# Fitting a minibinder to D-ribose pyranase

A proline sits just past the end of a helix in D-ribose pyranase from Chitinophaga lutea, its rigid, nonpolar ring marking the site for a 69-residue minibinder. All structures and binding outcomes here come from computation rather than measurement. Each variant is made from, and compared with, the best design so far, called the parent sequence.

Target: MPAESWQRTVEQQLPLLGHRNWVLIVDKAFPDQTNAGILTVNTGAAMPEVLEFVQRQLVASPHVKPIVYRDAELAYMTDSLSPGITAAEKEIATVLGPQKVNVILHDTVFGKMSAAAGTFSVLVLKTESLHPYTSVFFELDCAYWSNEKETALRRKMNP

Starting binder: MDKNERYYRRIAEIDRNGGTRADLRALIEEARRDGYEYFALKLENAPEEDLRIIFRAAIRILRRRGLLR

Folding the sequences together gives this model.
């Protein structure tokens, strides 16, 4: 029941999201932010399941491509600090698959997302994970444009 | 087929064929050549017990999609 509801929300929201929007897949304690542009959905589901679904929807989306961020702190986490985290991360990494991942400090990626959230929508999918620093941040970029194309256009405008 | 489905099928096939680190080596080298260092590092240094986690994850995805039993 709740799982079907969050999946429908993703299906309905993703076509509305574009360049500069974000989709986050986060642990249970991730803060519920009061910014009007942030929509937080409680999935009731495990992080690998939510991640797999979101990635499948992103692949099917012709208008956006994700820029992926992960917390740099994760590399220093141990099972003594968070029981079961090494197994959980291996599953998440497998679901992510071969792609470019930007590993930067949590506060840095949170700052990037928060700056965008001041003006642009953010979809937050809260999972049942109890492991800190395991969030997956997707910054959405235009799938059919680039800095190279933008430069070429600007050159044509100002011969 | 979505771009990750082929990858999940490869992992599942490797598991069926013995599931050793050597069997994963070609996949890891391909990922590194394509610039996917994060993924390559996660698999390359995994302890033997973590290989089962990796295989189970791929199989679970394929089953959820109705592509395996």
């Amino acid at each position: 029941m709740p799982a079907e509801s969050w999946q429908r929300t993703v299906e309905q929201q993703l076509p509305l999201l574009g360049h500069r929007n974000w989709v986050l897949i986060v642990d249970k304690a991730f803060p519920d932010q009061t910014n009007a542009g942030i929509l937080t959905v409680n999935t009731g589901a495990a992080m690998p399941e939510v991640l797999e679904f979101v990635q499948r929807q992103l692949v099917a989306s012709p208008h956006v491509k994700p820029i992926v961020y992960r917390d740099a702190e994760l590399a220093y986490m141990t099972d003594s600090l968070s029981p079961g985290i090494t197994a959980a991360e291996k599953e998440i990494a497998t679901v992510l698959g071969p792609q470019k991942v930007n590993v930067i400090l949590h506060d840095t990626v949170f700052g990037k997302m928060s700056a965008a959230a001041g003006t642009f929508s953010v979809l937050v999918l809260k999972t049942e994970s109890l492991h800190p620093y395991t969030s997956v941040f997707f910054e959405l970029d235009c799938a059919y444009w680039s800095n190279e194309k933008e430069t070429a256009l600007r050159r044509k405008m100002n011969p | 087929m979505d771009k990750n489905e082929r990858y999940y099928r490869r992992i599942a096939e490797i598991d069926r064929n013995g599931g050793t680190r050597a069997d994963l080596r070609a996949l890891i080298e391909e990922a590194r050549r394509d610039g996917y260092e994060y993924f390559a590092l996660k698999l390359e240094n995994a302890p033997e017990e973590d290989l089962r986690i990796i295989f189970r994850a791929a199989i679970r995805i394929l089953r959820r999609r109705g592509l395996l039993r």

## 1. Aromatic rings and an alanine

Problem: The binder's Tyr7 and Phe39 rest on target Gly97 and Pro98, Tyr38 hydrogen-bonds to target Arg70 and Glu89, and Ala57 touches target Glu91 and Thr94. Does Tyr7→Arg/Tyr38→Phe/Phe39→His/Ala57→Ile increase binding, decrease it or leave it unchanged?

Solution: Predicted binding decreases sharply, and no reliable pose emerges. Losing Tyr38's hydroxyl and making two ring positions more polar may both contribute.

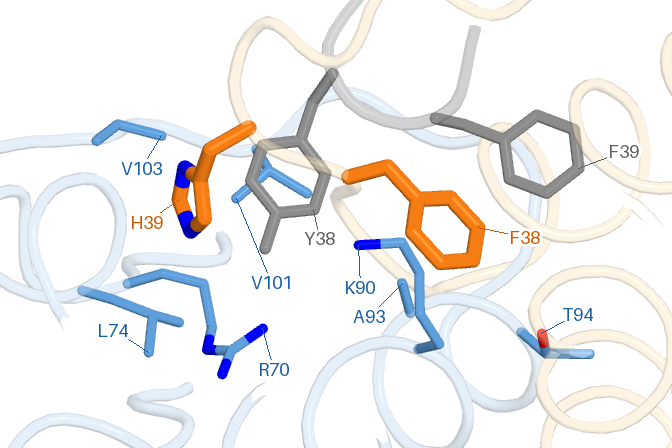
Tyr38→Phe/Phe39→His overlaid on the parent pose near target Arg70, Thr94 and Val101, with old side chains gray, new ones orange and target residues blue. Dashes in these pictures mark polar contacts in a single prediction; the text goes by what most predictions agree on, which may be fewer bonds.

## 2. The amino terminus and helix 4

Problem: The binder's Asp2 touches target Val59, and Ile54 lies against target Thr94. Is Asp2→Phe/Ile54→Tyr a stronger or weaker binder than the parent sequence?

Solution: Much weaker, by prediction, with no dependable placement. Tyrosine may be too bulky beside the target helix, though Phe2 could share the blame.

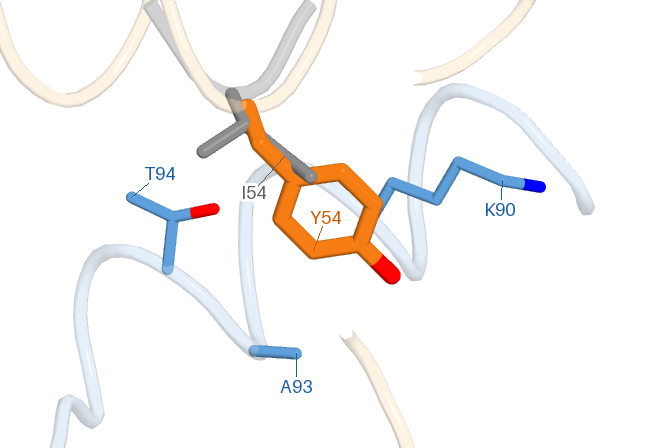
Ile54→Tyr beside target Lys90, Ala93 and Thr94.

## 3. Neighboring isoleucines

Problem: On the binder, Lys3 meets target Val59, Asp15 has no lasting contact, and Ile53 and Ile54 together cover target Ala87, Lys90, Glu91 and Thr94. Does Lys3→Asp/Asp15→Tyr/Ile53→Leu/Ile54→His bind more tightly?

Solution: No, far less tightly in the prediction, which leaves the docking uncertain. Reshaping both isoleucines plausibly spoils their fit along the target helix.

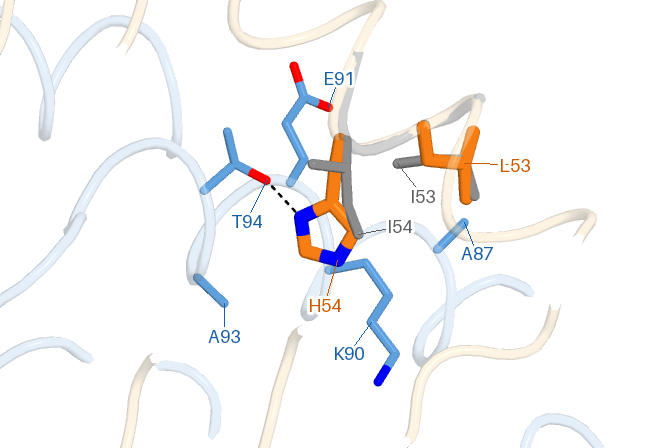
Ile53→Leu/Ile54→His near target Ala87, Lys90 and Thr94.

## 4. A loop tyrosine and an arginine

Problem: The binder's Tyr36 leans on target Pro98 and Gln99, and Arg64 on target Glu49. If Tyr36→Val/Arg64→Asn were made, would you call the result stronger or weaker?

Solution: Far weaker, as computed. Val36 keeps the same partners, Asn64 has none, and binder Ile53 leaves target Lys90. These modest changes do not explain so large a drop.

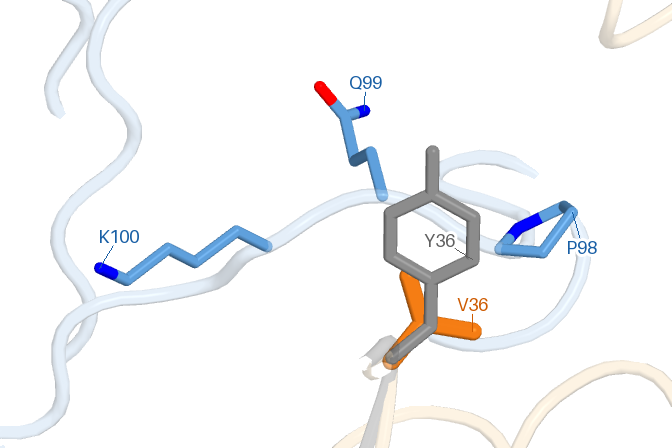
Tyr36→Val beside target Pro98, Gln99 and Lys100.

## 5. Rings and branched side chains

Problem: The binder's Tyr7 hydrogen-bonds to the backbone of target Thr94 and joins Phe39 on target Pro98, while Ile53 and Ile54 line the target helix. True or false: Tyr7→Leu/Phe39→Gln/Ile53→Lys/Ile54→Leu would outperform the parent sequence.

Solution: False, it is predicted to underperform badly, without a settled pose. Glutamine and lysine put polar groups where nonpolar packing was, a possible cause among four substitutions.

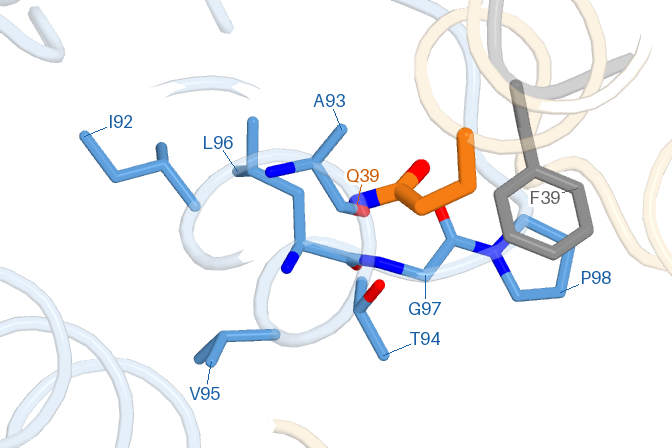
Phe39→Gln overlaid on the parent pose near target Thr94, Gly97 and Pro98.

## 6. Helices 2 and 3

Problem: The binder's Ala31 has no regular partner, while Lys42 forms a salt bridge with target Glu89 and touches target Ala93. What is the likely effect of Ala31→Leu/Lys42→Ile?

Solution: A predicted gain in binding, and this variant becomes the parent sequence. Leu31 reaches target Pro98, and Ile42 keeps Ala93 without the salt bridge. Binder Asn4 also meets Pro98, and Tyr8 gains a hydrogen bond to target Thr94's backbone, although Arg65 loses its bridge to target Glu52. Added nonpolar packing seems to outweigh the lost charge pairs, but neither substitution is tested alone.

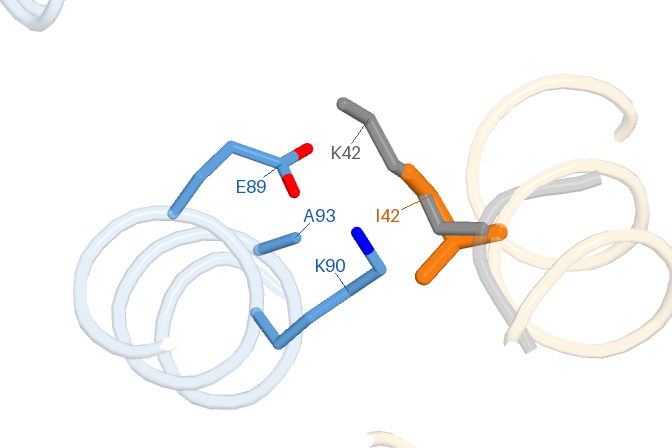
Lys42→Ile near target Glu89, Lys90 and Ala93.

## 7. Helices 1 and 4

Problem: The binder's Tyr7 now rests on target Pro98, and Ile53 on target Ala87, Lys90 and Glu91. How would you classify the effect of Tyr7→Met/Ile53→Pro on binding?

Solution: Greatly decreased, according to the prediction, with no trustworthy arrangement. Proline lacks the backbone NH a helix needs and may distort helix 4, while methionine gives up a flat ring.

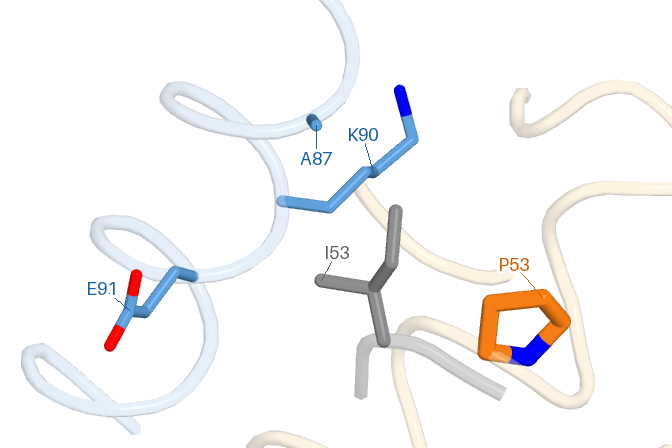
Ile53→Pro overlaid on the parent pose by target Ala87, Lys90 and Glu91.

## 8. A tyrosine at the target backbone

Problem: The binder's Tyr8 hydrogen-bonds to the backbone of target Thr94 and Val95, and Arg65 sits near the similarly charged target Arg56. Is Tyr8→Trp/Arg65→Gln stronger or weaker?

Solution: It is predicted to be much weaker. Neither new residue holds a contact, and binder Asn4 leaves target Pro98. Tryptophan probably cannot replace the hydroxyl that reaches the exposed backbone at the target helix's end.

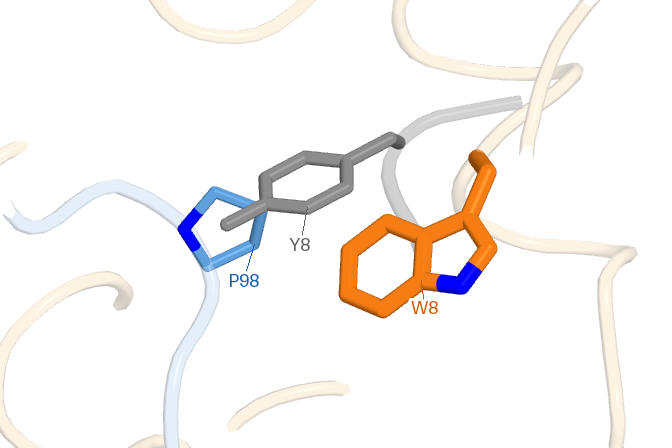
Tyr8→Trp near target Pro98, with the parent binder overlaid on the variant's pose.

## 9. The loop and helix 4

Problem: On the binder, Tyr36 touches target Pro98 and Gln99, Ile54 target Lys90 and Thr94, and Ile61 target Val95, while Arg65 neighbors target Arg56. Does Tyr36→His/Ile54→Leu/Ile61→Val/Arg65→His bind more tightly?

Solution: No, the computed binding is far looser and the pose unresolved. Even conservative substitutions alter shape, so Leu54 and the shorter Val61 may fit poorly, but the histidines could matter too.

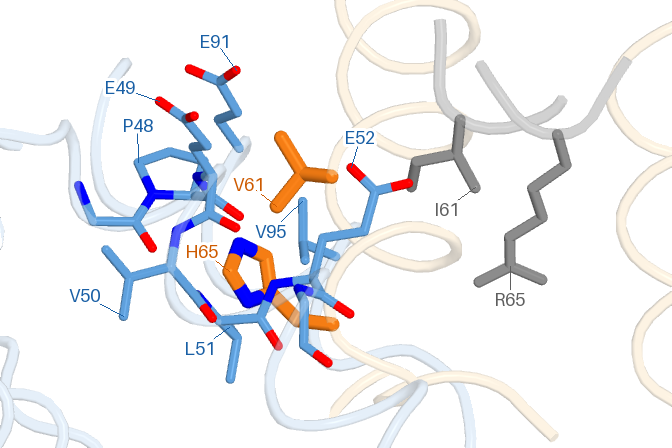
Ile61→Val/Arg65→His overlaid on the parent pose near target Glu52 and Val95.

## 10. Packing and charge

Problem: The binder's Asn4 and Leu31 touch target Pro98, Arg64 pairs with target Glu52, and Arg65 lies near target Arg56. Would Asn4→Gly/Leu31→Met/Arg64→Lys/Arg65→Asp make a stronger or weaker binder?

Solution: A much weaker one is predicted, with no convincing pose. Glycine removes a side chain from Pro98 and may loosen helix 1, offsetting any benefit from placing an acid near Arg56.

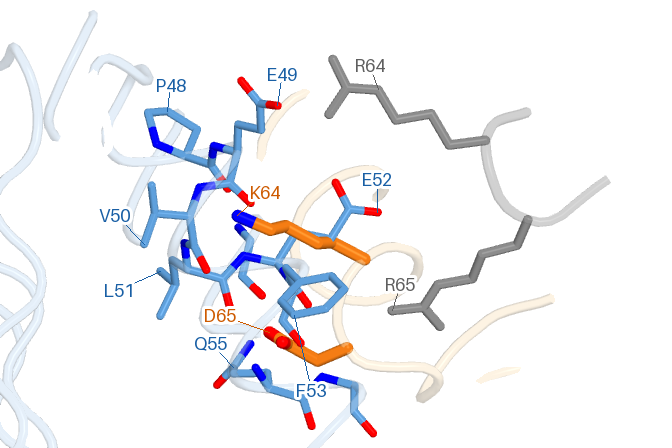
Arg64→Lys/Arg65→Asp overlaid on the parent pose near target Glu52 and Arg56.

## 11. Two leucines

Problem: The binder's Ala58 only grazes target Thr94, and Arg65 faces target Arg56. True or false: Ala58→Leu/Arg65→Leu would outperform the parent sequence.

Solution: False, it falls far short in the prediction. Leu58 reaches target Pro98 and Leu65 lies on Arg56, but the binder shifts. Its Asn4 and Tyr7 leave Pro98, and Tyr8 loses its hydrogen bond to Thr94. Extra bulk at position 58 may push the binder out of register.

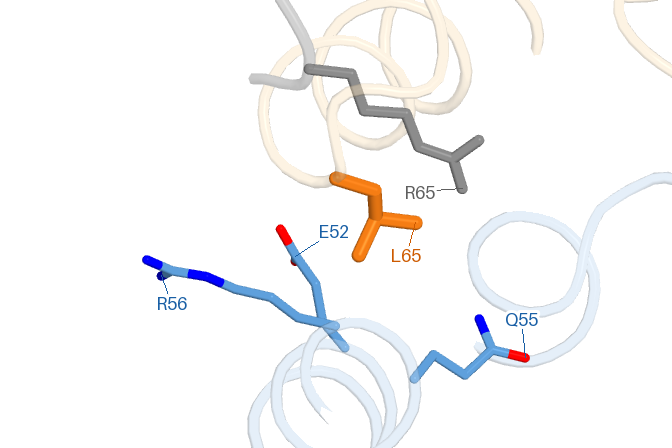
Arg65→Leu near target Glu52, Gln55 and Arg56, with the parent binder overlaid on the variant's pose.

## 12. One helical turn apart

Problem: The binder's Ala58 brushes target Thr94, and Ile61 rests on target Val95. What is the likely effect of Ala58→Lys/Ile61→Val?

Solution: A large predicted loss, with no clear binding mode. Lysine, like leucine, may overfill position 58, while valine offers Val95 less surface.

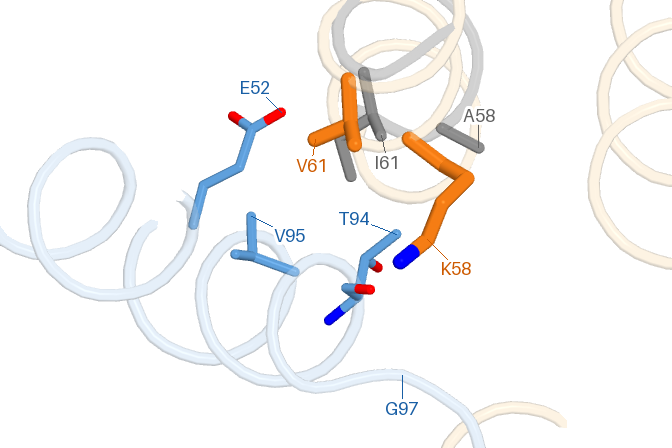
Ala58→Lys/Ile61→Val overlaid on the parent pose near target Thr94 and Val95.

## 13. Opposite sides of the site

Problem: The binder's Tyr36 contacts target Pro98 and Gln99, and Arg65 is close to target Arg56. Does Tyr36→Leu/Arg65→Lys increase binding, decrease it or leave it unchanged?

Solution: Predicted binding is about unchanged, so the parent sequence stays. Leu36 keeps both partners, Lys65 has no stable contact, and binder Ala46 meets target Lys90. A sizeable nonpolar side chain apparently suffices at position 36.

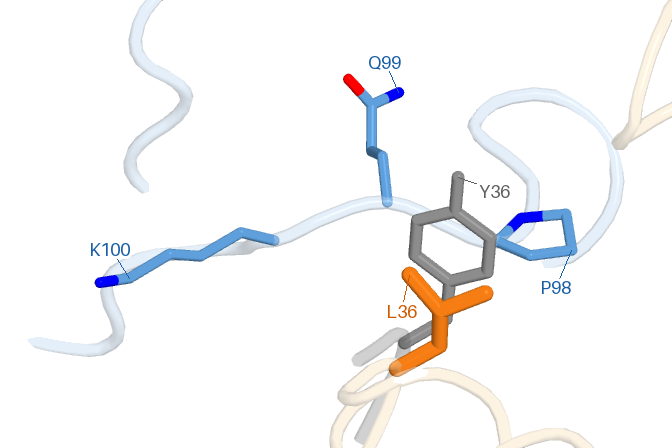
Tyr36→Leu beside target Pro98, Gln99 and Lys100.

## 14. The end of helix 4

Problem: The binder's Ile61 covers target Val95, a turn away from Arg65, which neighbors target Arg56. Is Ile61→Lys/Arg65→Ser stronger or weaker than the parent sequence?

Solution: Far weaker by prediction, and its position is undetermined. Setting a charge against a nonpolar valine is probably costly, though Ser65 may contribute.

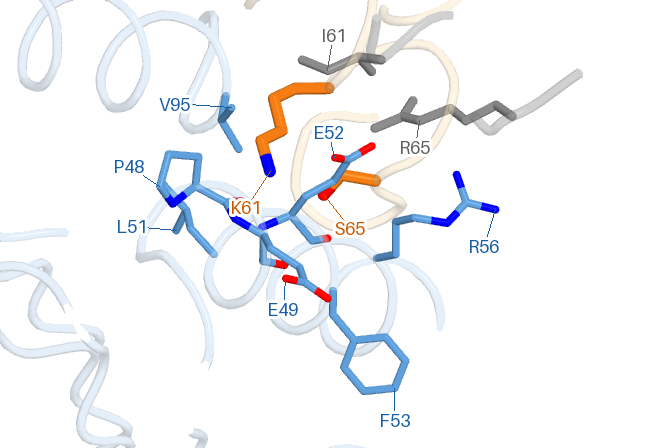
Ile61→Lys/Arg65→Ser overlaid on the parent pose near target Glu52, Arg56 and Val95.

## 15. Facing the strands

Problem: The binder's Tyr38 hydrogen-bonds to target Arg70 and lies across target Val101 and Val103, while Arg64 pairs with target Glu52. Does Tyr38→Gly/Arg64→Lys bind more tightly?

Solution: No, much less tightly, as modelled. Lys64 preserves the salt bridge, but Gly38 touches nothing consistently, and binder Ile42 leaves target Ala93. The missing tyrosine is the likelier cause, since its ring and hydroxyl suit this mixed nonpolar and polar patch.

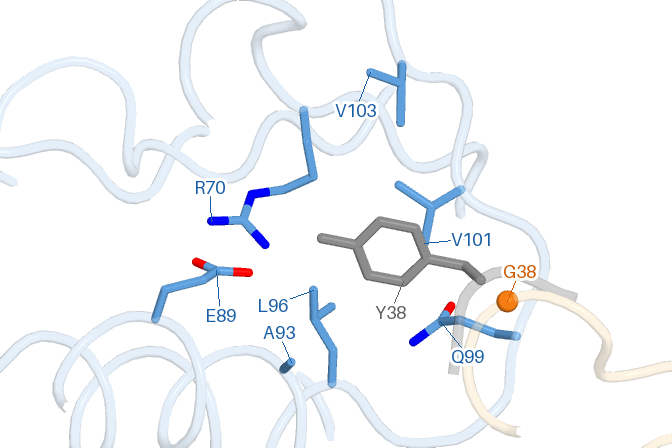
Tyr38→Gly near target Arg70, Val101 and Val103.

## 16. Small changes in length

Problem: On the binder, Asn4 touches target Pro98, Asp15 has no partner, Asp50 pairs with target Lys90, and Ala57 meets target Glu91 and Thr94. Would you call Asn4→Gln/Asp15→Ala/Asp50→Glu/Ala57→Val stronger or weaker?

Solution: Stronger, by prediction, and it becomes the parent sequence. Gln4 hydrogen-bonds to the backbone of target Leu96 and Pro98. Glu50 keeps its salt bridge and adds target Thr86, Val57 keeps its partners, and Ala15 makes no contact. Binder Phe39 and Ile54 let go of Thr94. Longer reach plausibly helps, but the credit belongs to the combination.

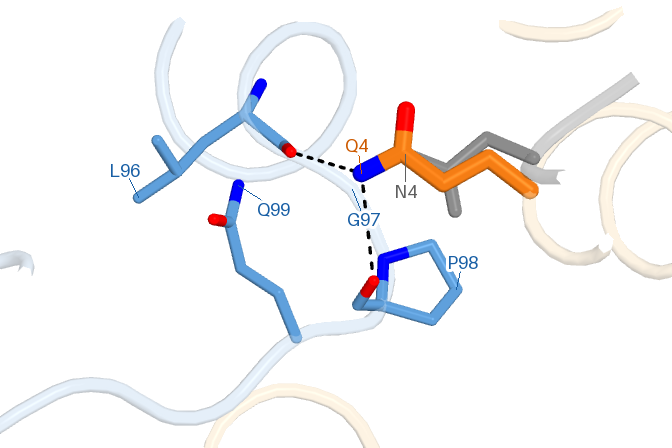
Asn4→Gln beside target Leu96, Gly97 and Pro98.

## 17. A phenylalanine and a valine

Problem: The binder's Phe39 lies on target Gly97 and Pro98, and Val57 on target Glu91 and Thr94. True or false: Phe39→Trp/Val57→Asn would outperform the parent sequence.

Solution: False, it is expected to do far worse, and no credible pose appears. Tryptophan may crowd the target loop, while asparagine is polar and a poor helix former.

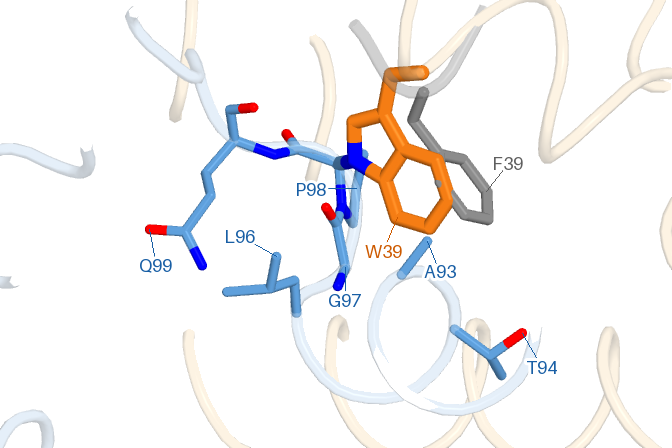
Phe39→Trp near target Thr94, Gly97 and Pro98.

## 18. Two arginines

Problem: The binder's Arg9 has no steady partner, and Arg64 forms a salt bridge with target Glu52. What is the likely effect of Arg9→Leu/Arg64→Asp?

Solution: A predicted gain, and both substitutions are kept. Leu9 makes no contact, Asp64 puts a like charge near Glu52, and binder Gln4 adds a contact with target Gly97. These contacts do not readily explain the improvement, though the salt bridge appears dispensable here.

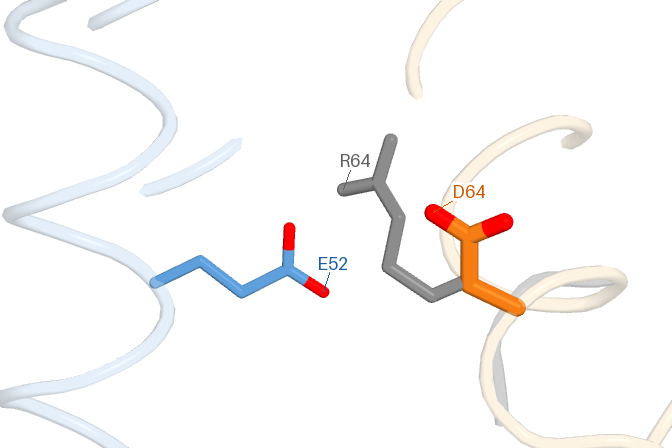
Arg64→Asp beside target Glu52.

## What the predictions favor

The best design combines the substitutions of variants 6, 16 and 18. It has a confidently modelled interface and is predicted to bind far better than the starting binder.

Final binder: MDKQERYYLRIAEIARNGGTRADLRALIEELRRDGYEYFALILENAPEEELRIIFRVAIRILRDRGLLR

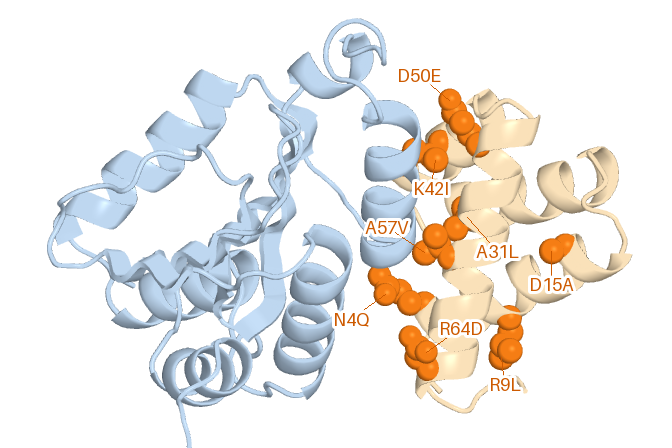
The final complex, with the target pale blue, the binder pale orange and side chains that differ from the start as orange spheres.

The predictions favor surrounding target Pro98 with rings and nonpolar side chains, supplied by binder Tyr7, Leu31, Tyr36 and Phe39, with leucine apparently acceptable at 36. They also favor polar groups that reach the target backbone: binder Tyr8 for Thr94 and Val95, and binder Gln4 for Leu96 and Pro98. Binder Tyr38 suits target Arg70, Val101 and Val103.

Along the target helix, the favored binder has isoleucines at 42, 53, 54 and 61 and valine at 57, with Glu50 pairing with target Lys90 and Arg60 with target Glu91. Charge matching near target Glu52 and Arg56 seems less important.

Because every variant combines substitutions, the cautions are inferences. The predictions argue against bulk at binder position 58, proline within helix 4, polar or charged replacements for the packing isoleucines, and giving up Tyr8, Tyr38 or Phe39.